Substitutions in a nanobody modelled against a thioredoxin family protein

The starting design is a 118-residue nanobody (VHH) that sits against two helices and the neighbouring loops and strand of a thioredoxin family protein from Bacteroidales, possibly one domain of a larger chain. All structures and binding effects described here are computed, and none has been measured.

Target sequence: MYNTLTTVQTRAVVLVSSLEEFKSYLNTSLVAVCFTATWSGPCKMYKPIYHKVSEKYTASVCRFLEVDVDESPELAELFNVVKVPTTIIIKNGEVVAQALGILTEAALTELIESYKVK

Starting design: QVQLVQSGGGLVQAGGSLRLSCAASVRLSGLIYIGWYRQAPGKQRELVADIFSNGATYYADSGKGRFTISRDNAKNTVYLQMNRLKPEDTAVYYCHAQRRGDPDGNAWGQGTQVTVSS

Modelled complex:
């Protein structure tokens, strides 16, 4: 018996540390981005929720990115992120939603479903 | 297919200025971003500056404070103003853009030599 979770390439959330790397994911129709910081209690609470939701989608449907605002302040600045956690949804290269604070699993899932292809 | 036609460049003494231009064959609103990379002999291509469809700009550290990216939407053209040029800015400069809604829709200009003499 093999572990099917292992064969799915379980790195659903990608930590992005540069603008050039970030740009390489914008060729996907739907991208979620979580802005986070290691010192933030709310971010520690949100991370398992964000990761759990990411496991519901393949990369071809929605790519899940994570950006540490201290490691990549230029990305936080690009999107005017002033608080963490902040979740941004990008569709076809445009920001279509920006949610401040912790989203529940249900709220994040519904947000993604509302912009999923078709 | 997006076509990018570059102009500008040439030889300039250290401390001088140049302005690079990049004309796109489509409206700039149809691009997620457009900007410049550069490649010096024997080095990897590196990002210099980008402008996104919402007007946000990014500058690599090597040109921050000296380079300014701007656009003219009526002419489908972006500009890179390079001031206080240094010999280490010598490179071939390439315009690069990503078309909205087309994962294979990235385009490169033909390249423009910038040479800064000491």
């Amino acid at each position: 018996m093999y572990n099917t979770l292992t064969t799915v390439q379980t790195r659903a959330v990608v930590l992005v540390s540069s603008l050039e790397e970030f740009k390489s994911y914008l060729n996907t129709s739907l991208v979620a981005v979580c802005f986070t910081a290691t010192w933030s209690g709310p971010c520690k609470m949100y991370k398992p929720i964000y990761h759990k939701v990411s496991e519901k989608y393949t990369a071809s449907v929605c790519r899940f990115l994570e950006v540490d605002v201290d490691e990549s302040p230029e990305l936080a600045e690009l999107f005017n992120v002033v608080k963490v956690p902040t979740t941004i949804i990008i569709k076809n290269g445009e920001v279509v939603a920006q949610a401040l604070g912790i989203l529940t699993e249900a709220a994040l899932t519904e947000l993604i479903e509302s912009y999923k292809v078709k | 297919q997006v076509q990018l036609v570059q102009s500008g460049g040439g030889l300039v003494q250290a401390g001088g200025s140049l302005r690079l231009s990049c004309a796109a064959s489509v409206r700039l609103s149809g691009l997620i971003y457009i900007g410049w990379y550069r490649q010096a002999p024997g080095k990897q291509r590196e990002l210099v500056a980008d402008i996104f469809s919402n007007g946000a700009t990014y500058y690599a550290d090597s040109g921050k404070g000296r380079f300014t990216i701007s656009r003219d939407n009526a002419k489908n053209t972006v500009y890179l103003q390079m001031n206080r040029l240094k010999p280490e800015d010598t490179a071939v400069y390439y315009c690069h853009a990503q078309r909205r809604g087309d994962p294979d829709g990235n385009a490169w200009g033909q390249g423009t030599q910038v040479t800064v003499s000491s």

Numbering is sequential along each chain, not by an antibody scheme. Binder I32 and Y33 in CDR1 cover target L26, with I32 also reaching target G93 and Y33 target K23. In CDR2, D50 forms a salt bridge with target K23, F52 lies against target L19, K23 and L78, and Y58 meets target L19 and E74. Framework Y37 hydrogen bonds to target K23 and touches target E20, while framework L47 meets target L19. CDR3 reaches target N92 and E94 through R100, and target N27 through P103. Each step alters the current lead, initially this design, and is compared with it.

Step 1, G101A in CDR3, is expected to hurt binding. The glycine only grazes target N92, and with alanine the complex cannot be modelled reliably. So faint a contact explains little, though the loop may need glycine's backbone freedom.

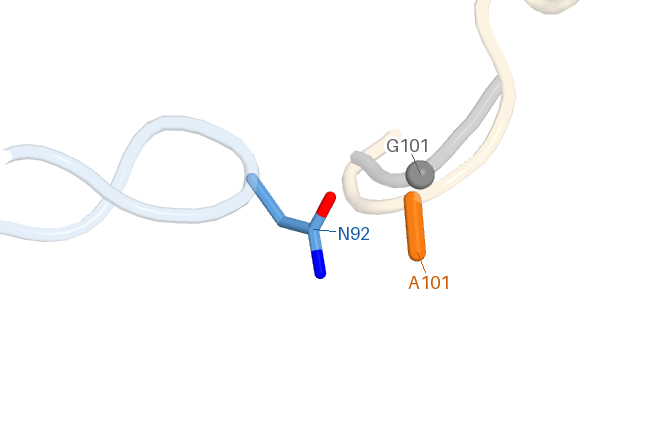
G101A near target N92, with the old side chain gray, the new one orange and target residues blue, as in all close-ups. Dashes in these pictures mark polar contacts in a single prediction; a bond that most other predictions lack is treated as absent in the text.

In step 2, D50E is predicted to make little difference. Glutamate keeps the salt bridge to target K23, although the aspartate's close packing with it is lost. The lysine apparently accepts a carboxylate at either length. The current lead retains D50 for now.

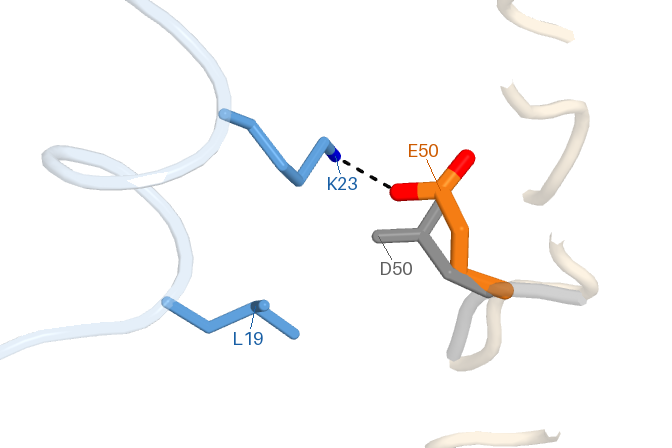
D50E beside target L19 and K23.

Step 3 introduces F52I, which is expected to hurt greatly. The phenylalanine spans target L19, K23 and L78, whereas the isoleucine variant finds no dependable placement. Both residues are hydrophobic, so the ring's reach and flat shape probably matter.

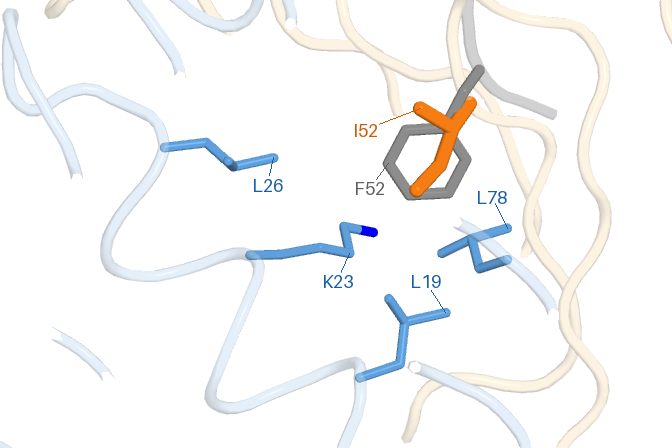
F52I with target L19, K23, L26 and L78.

Step 4 combines Y33F/S53Y/P103S, and the set is expected to hurt. F33 preserves the contacts with target K23 and L26. Y53, replacing a serine with no lasting contact, lies against target E94 and hydrogen bonds to the backbone of target V95. However, S103 only skims target N27, where proline rested, and binder R100 loses its hydrogen bond to the target N92 backbone. A looser CDR3 could outweigh the new strand contacts, but no substitution is isolated.

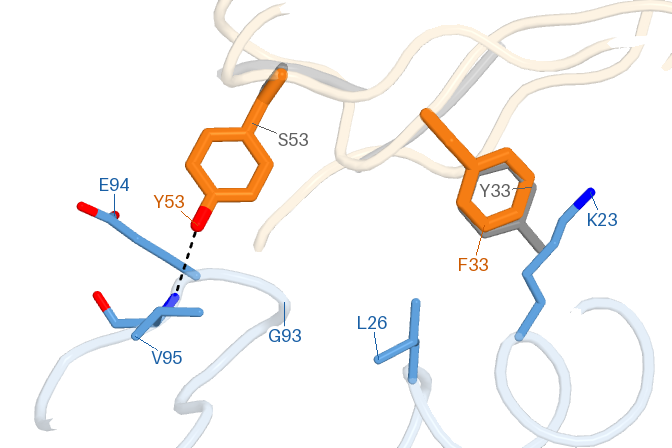
Y33F and S53Y with target K23, L26, E94 and V95.

Y33I, in step 5, should hurt considerably according to the prediction. The tyrosine covers target K23 and L26, and with isoleucine the binding arrangement becomes uncertain. A shorter, branched side chain probably cannot cover both helix residues as a ring does.

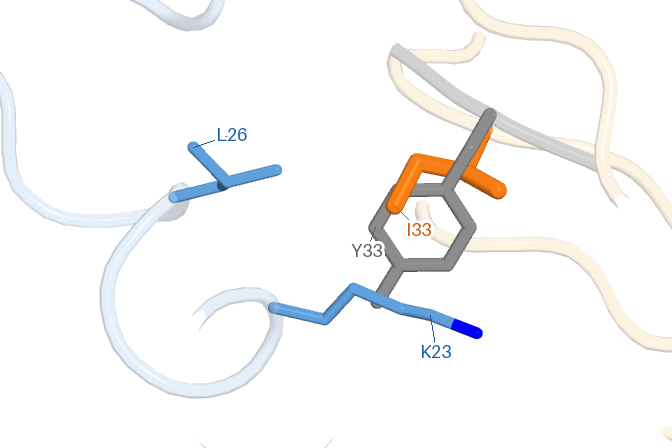
Y33I beside target K23 and L26.

Step 6 makes R100V and is expected to hurt. The arginine hydrogen bonds to the target N92 backbone and lies along target N92 and E94. The valine variant yields no reliable complex, plausibly because it lacks the length and polar tip suited to this acidic loop edge.

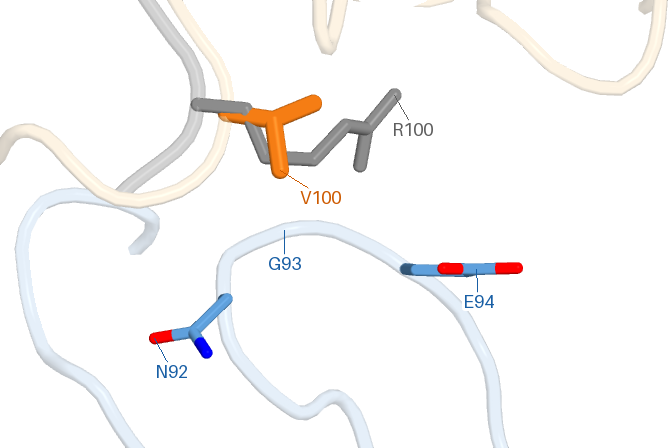
R100V near target N92, G93 and E94.

For step 7, Y58D, the prediction is that binding is badly hurt. The tyrosine touches target L19 and E74, and the aspartate variant has no well-defined position. Removing a ring from the leucine while bringing negative charge near the glutamate may be doubly costly.

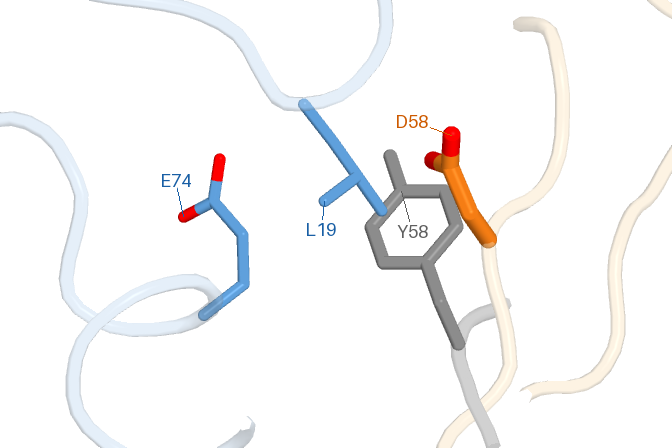
Y58D with target L19 and E74.

Step 8, R100F, is expected to hurt severely. No trustworthy arrangement replaces the arginine's contacts with target N92 and E94. Bulk evidently does not make up for its polar end, and the valine and phenylalanine results together suggest that this site favors a long hydrogen-bond donor.

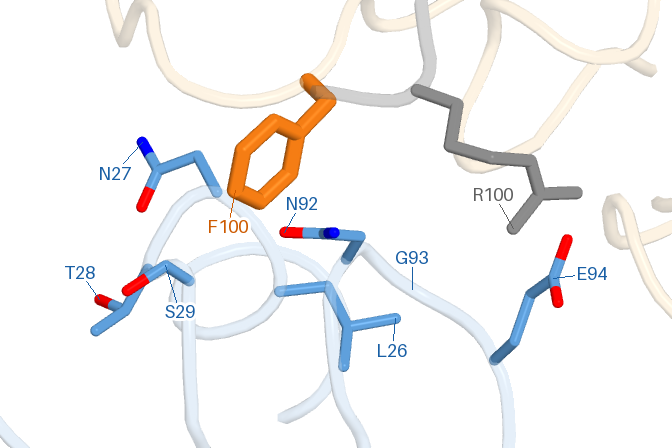
R100F near target N27, N92, G93 and E94.

In step 9, Y33D/Y58M/P103Y is expected to hurt greatly. It removes the rings that cover target K23 and L26 and target L19 and E74, and replaces the proline beside target N27. The resulting complex is too uncertain to read. Losing both rings is a plausible cause, though the shares cannot be separated.

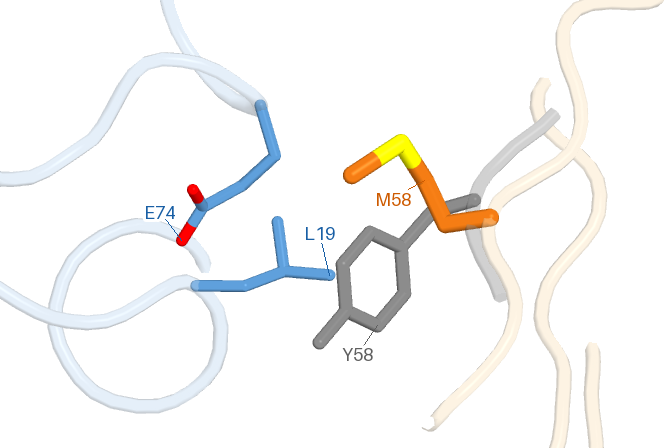
Y58M beside target L19 and E74.

Step 10 brings I32V/F52Y/G101Y, also predicted to hurt substantially. It shortens the residue against target L26 and G93, adds a hydroxyl near target L19 and L78, and puts a ring in place of the glycine by target N92. The binder no longer settles convincingly on the target, and any of these could be responsible.

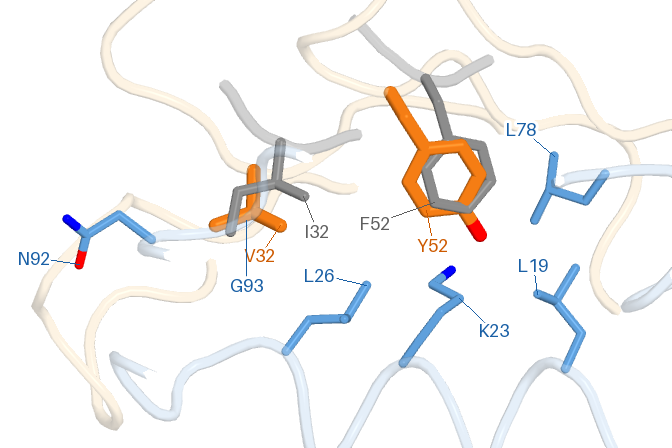
F52Y and I32V with target L19, K23, L26, L78 and G93.

Step 11 is H96Y, at the base of CDR3, and it is expected to hurt. Neither histidine nor tyrosine touches the target consistently, so the contacts do not explain the result. The starting design remains the current lead.

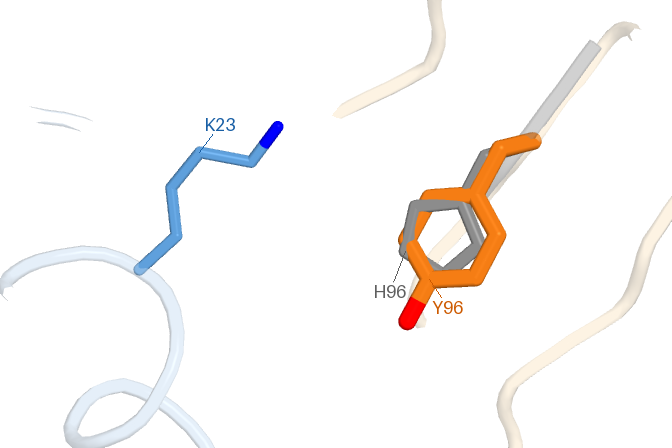
H96Y with target K23.

In step 12, D50E/S53Y/N54F is expected to help. E50 maintains the salt bridge with target K23. Binder S53 and N54 had no steady contacts, but Y53 now rests on target E94, and F54 reaches target F79 and V95, a nonpolar patch between helix and strand. Binder F52 also gains target L26, and binder A56 meets target L78. Because D50E alone changed little, the new rings probably supply the benefit, although neither is isolated. All three substitutions enter the current lead.

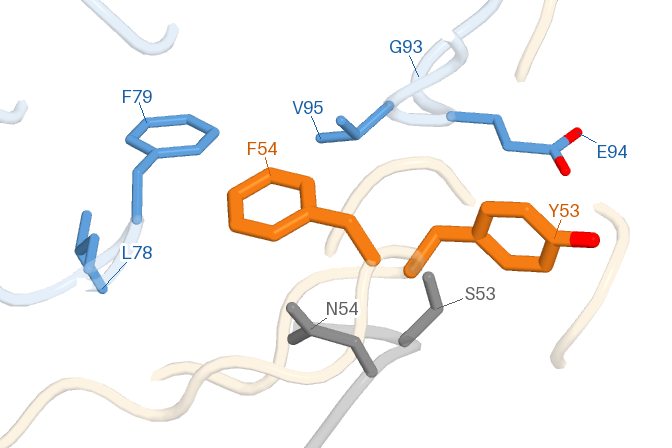
N54F and S53Y with target L78, F79, E94 and V95.

E50W, in step 13, is expected to hurt sharply. Tryptophan cannot form the glutamate's salt bridge with target K23, and no credible complex emerges. Lost charge pairing and crowding by the large ring are both possible causes.

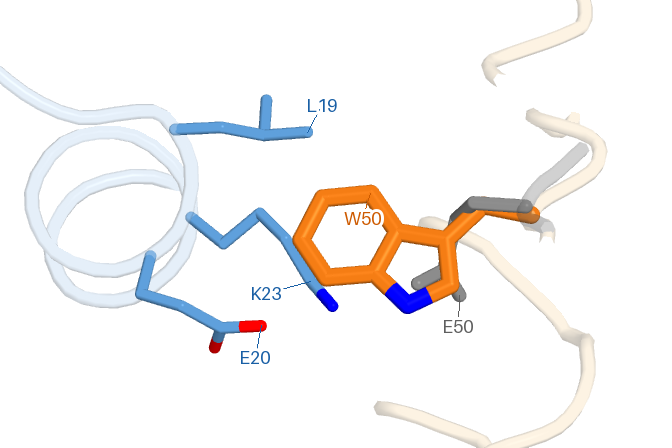
E50W laid onto the earlier design's pose, with target L19, E20 and K23.

Step 14 makes A56G, which is expected to help. The alanine rests on target L78, while glycine hardly reaches it. Elsewhere, binder I32 gains contact with target N27 and the binder G101 backbone hydrogen bonds to it, as binder Y33 leaves target L26 and Y37 leaves target E20. The local contact does not account for the gain, but a more pliable CDR2 turn may let the binder reseat. G56 is carried forward.

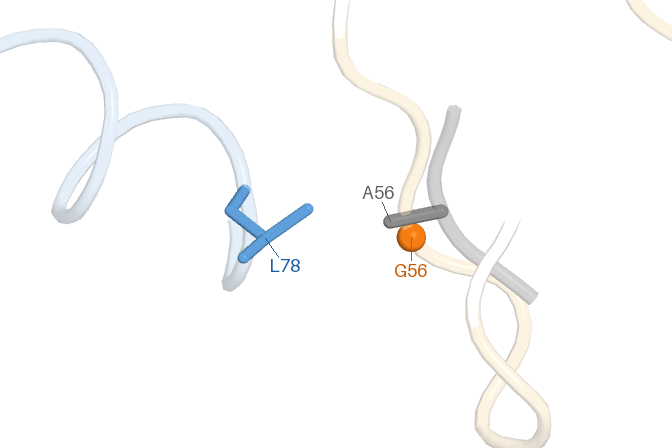
A56G beside target L78.

Step 15, Y33V/Y53D/G101A, is predicted to hurt a great deal. V33 scarcely reaches target K23, which the tyrosine covered. D53 gives up the ring's contact with target E94 and only brushes target G93, possibly because like charges repel. A101 loses the backbone hydrogen bond to target N27, and binder I32 also loses that residue. Several parts of the interface thin together, so no single substitution can be blamed.

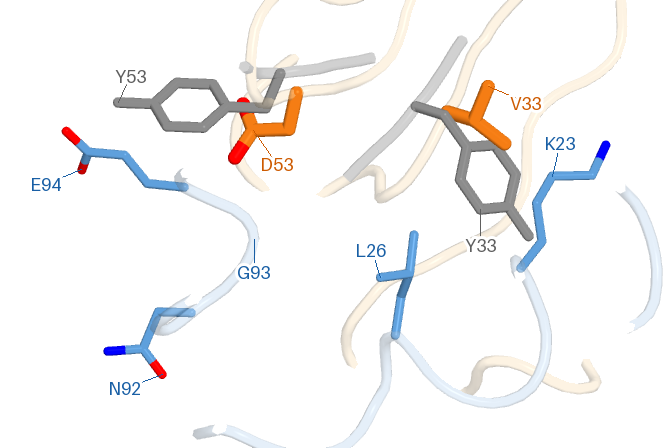
Y33V and Y53D with target K23, L26, G93 and E94.

In step 16, Y33F is expected to leave binding essentially unchanged. Phenylalanine lies against target K23 as tyrosine does, and binder I32 picks up target G93. Set beside Y33I, this suggests that the ring matters and its hydroxyl is dispensable. The current lead keeps Y33.

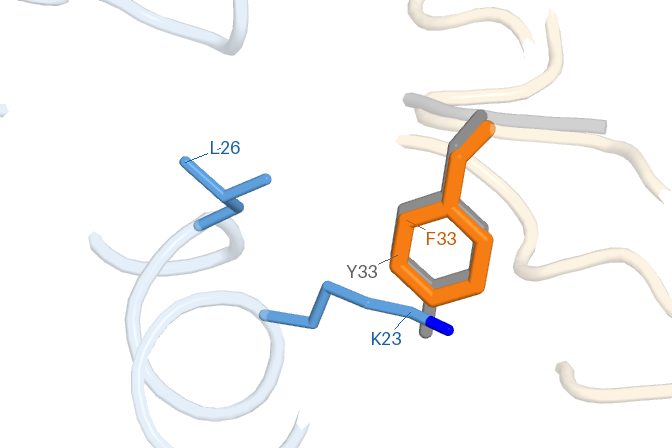
Y33F with target K23 and L26.

Step 17 introduces F54Y and is expected to hurt heavily. In the current lead, phenylalanine touches target L78, F79 and V95. Tyrosine keeps L78 and F79 and hydrogen bonds to the L78 backbone, but loses V95, while binder F52 loses target L26. New contacts from binder I32 to target G93, Y53 to the target V95 backbone and P103 to target N27 do not compensate. The hydroxyl may shift the ring out of its nonpolar seat, at a cost greater than a hydrogen bond repays.

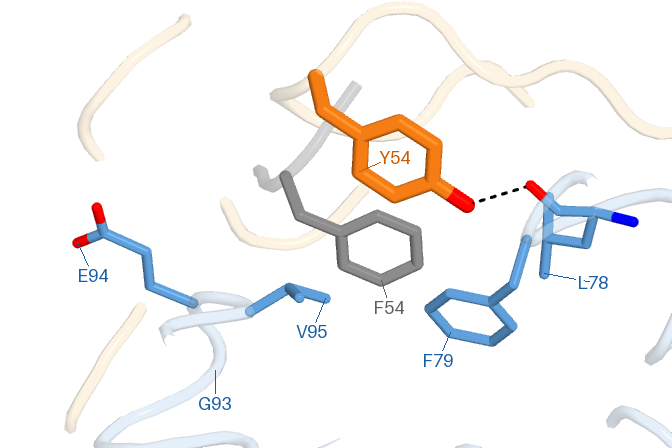
F54Y with target L78, F79 and V95.

With I32M, step 18 is expected to help. Methionine retains the isoleucine's contacts with target L26 and N27 and extends to target G93. Binder Y33 regains target L26, and binder Y53 also meets target G93. A longer, unbranched side chain probably fits the space between helix end and loop more closely. M32 joins the current lead.

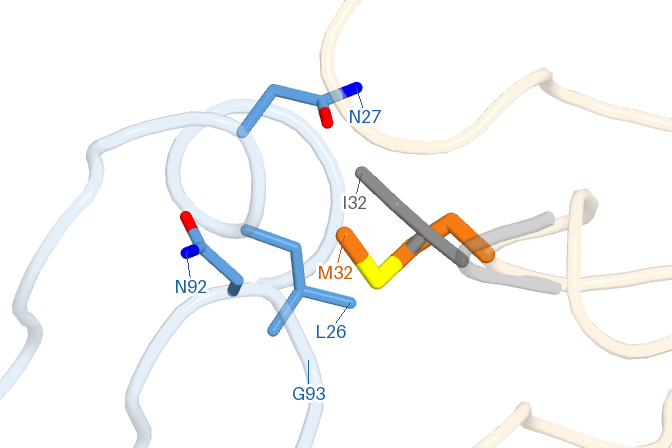
I32M with target L26, N27, N92 and G93.

Step 19 combines Y33F/P103S/D104S and is predicted neither to help nor to hurt appreciably. F33 keeps target K23 but loses target L26, and S103 has only a faint contact with target N27, where proline sat closely. Binder position 104 makes no steady contact as either residue. A new hydrogen bond from binder Q98 to target N27 may offset the losses. The set is not retained.

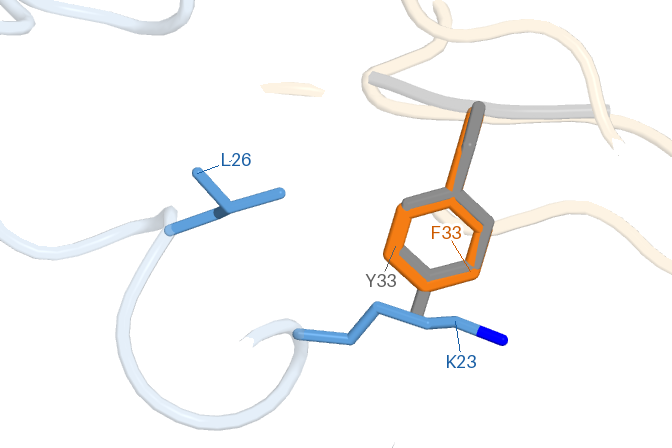
Y33F beside target K23 and L26.

The best design overall is that of step 18, carrying I32M/D50E/S53Y/N54F/A56G. It is predicted to bind far better than the start, with a confidently modelled interface.

Final design: QVQLVQSGGGLVQAGGSLRLSCAASVRLSGLMYIGWYRQAPGKQRELVAEIFYFGGTYYADSGKGRFTISRDNAKNTVYLQMNRLKPEDTAVYYCHAQRRGDPDGNAWGQGTQVTVSS

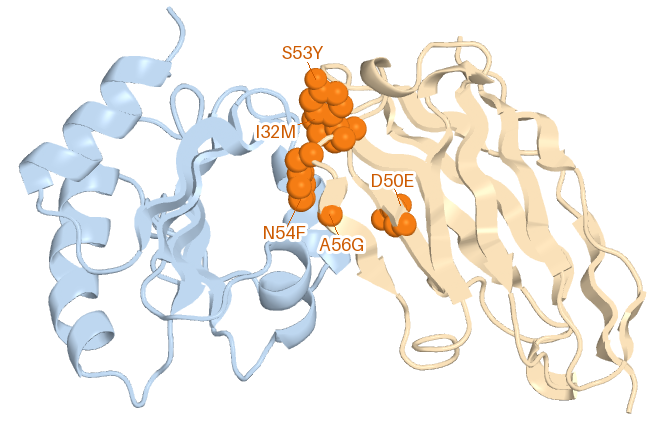
The whole final complex, with the target pale blue, the binder pale orange and side chains that differ from the start as orange spheres.

The predictions favor aromatic cover for the target's hydrophobic surface, organized around a salt bridge to target K23. Binder position 50 suits aspartate or glutamate for that bridge. Position 33 takes tyrosine or phenylalanine over target K23 and L26, F52 spans target L19, K23, L26 and L78, and Y58 covers target L19 and E74. Phenylalanine at 54 extends the cover across target L78, F79 and V95, with Y53 alongside on target G93 and E94. Flexible methionine is favored at 32, and glycine at 56.

At the polar rim, the predictions favor R100 for the target N92 backbone and glycine at 101, whose backbone joins that of binder R99 in hydrogen bonding to target N27. In the final model, binder Y37 also hydrogen bonds to target E20 and K23, and binder K64 pairs with target E77, though neither position was varied. The changes to avoid are isoleucine in place of the rings at 33 and 52, aspartate at 58, tryptophan at 50, a hydroxyl on the ring at 54, nonpolar residues at 100, alanine at 101 and tyrosine at 96.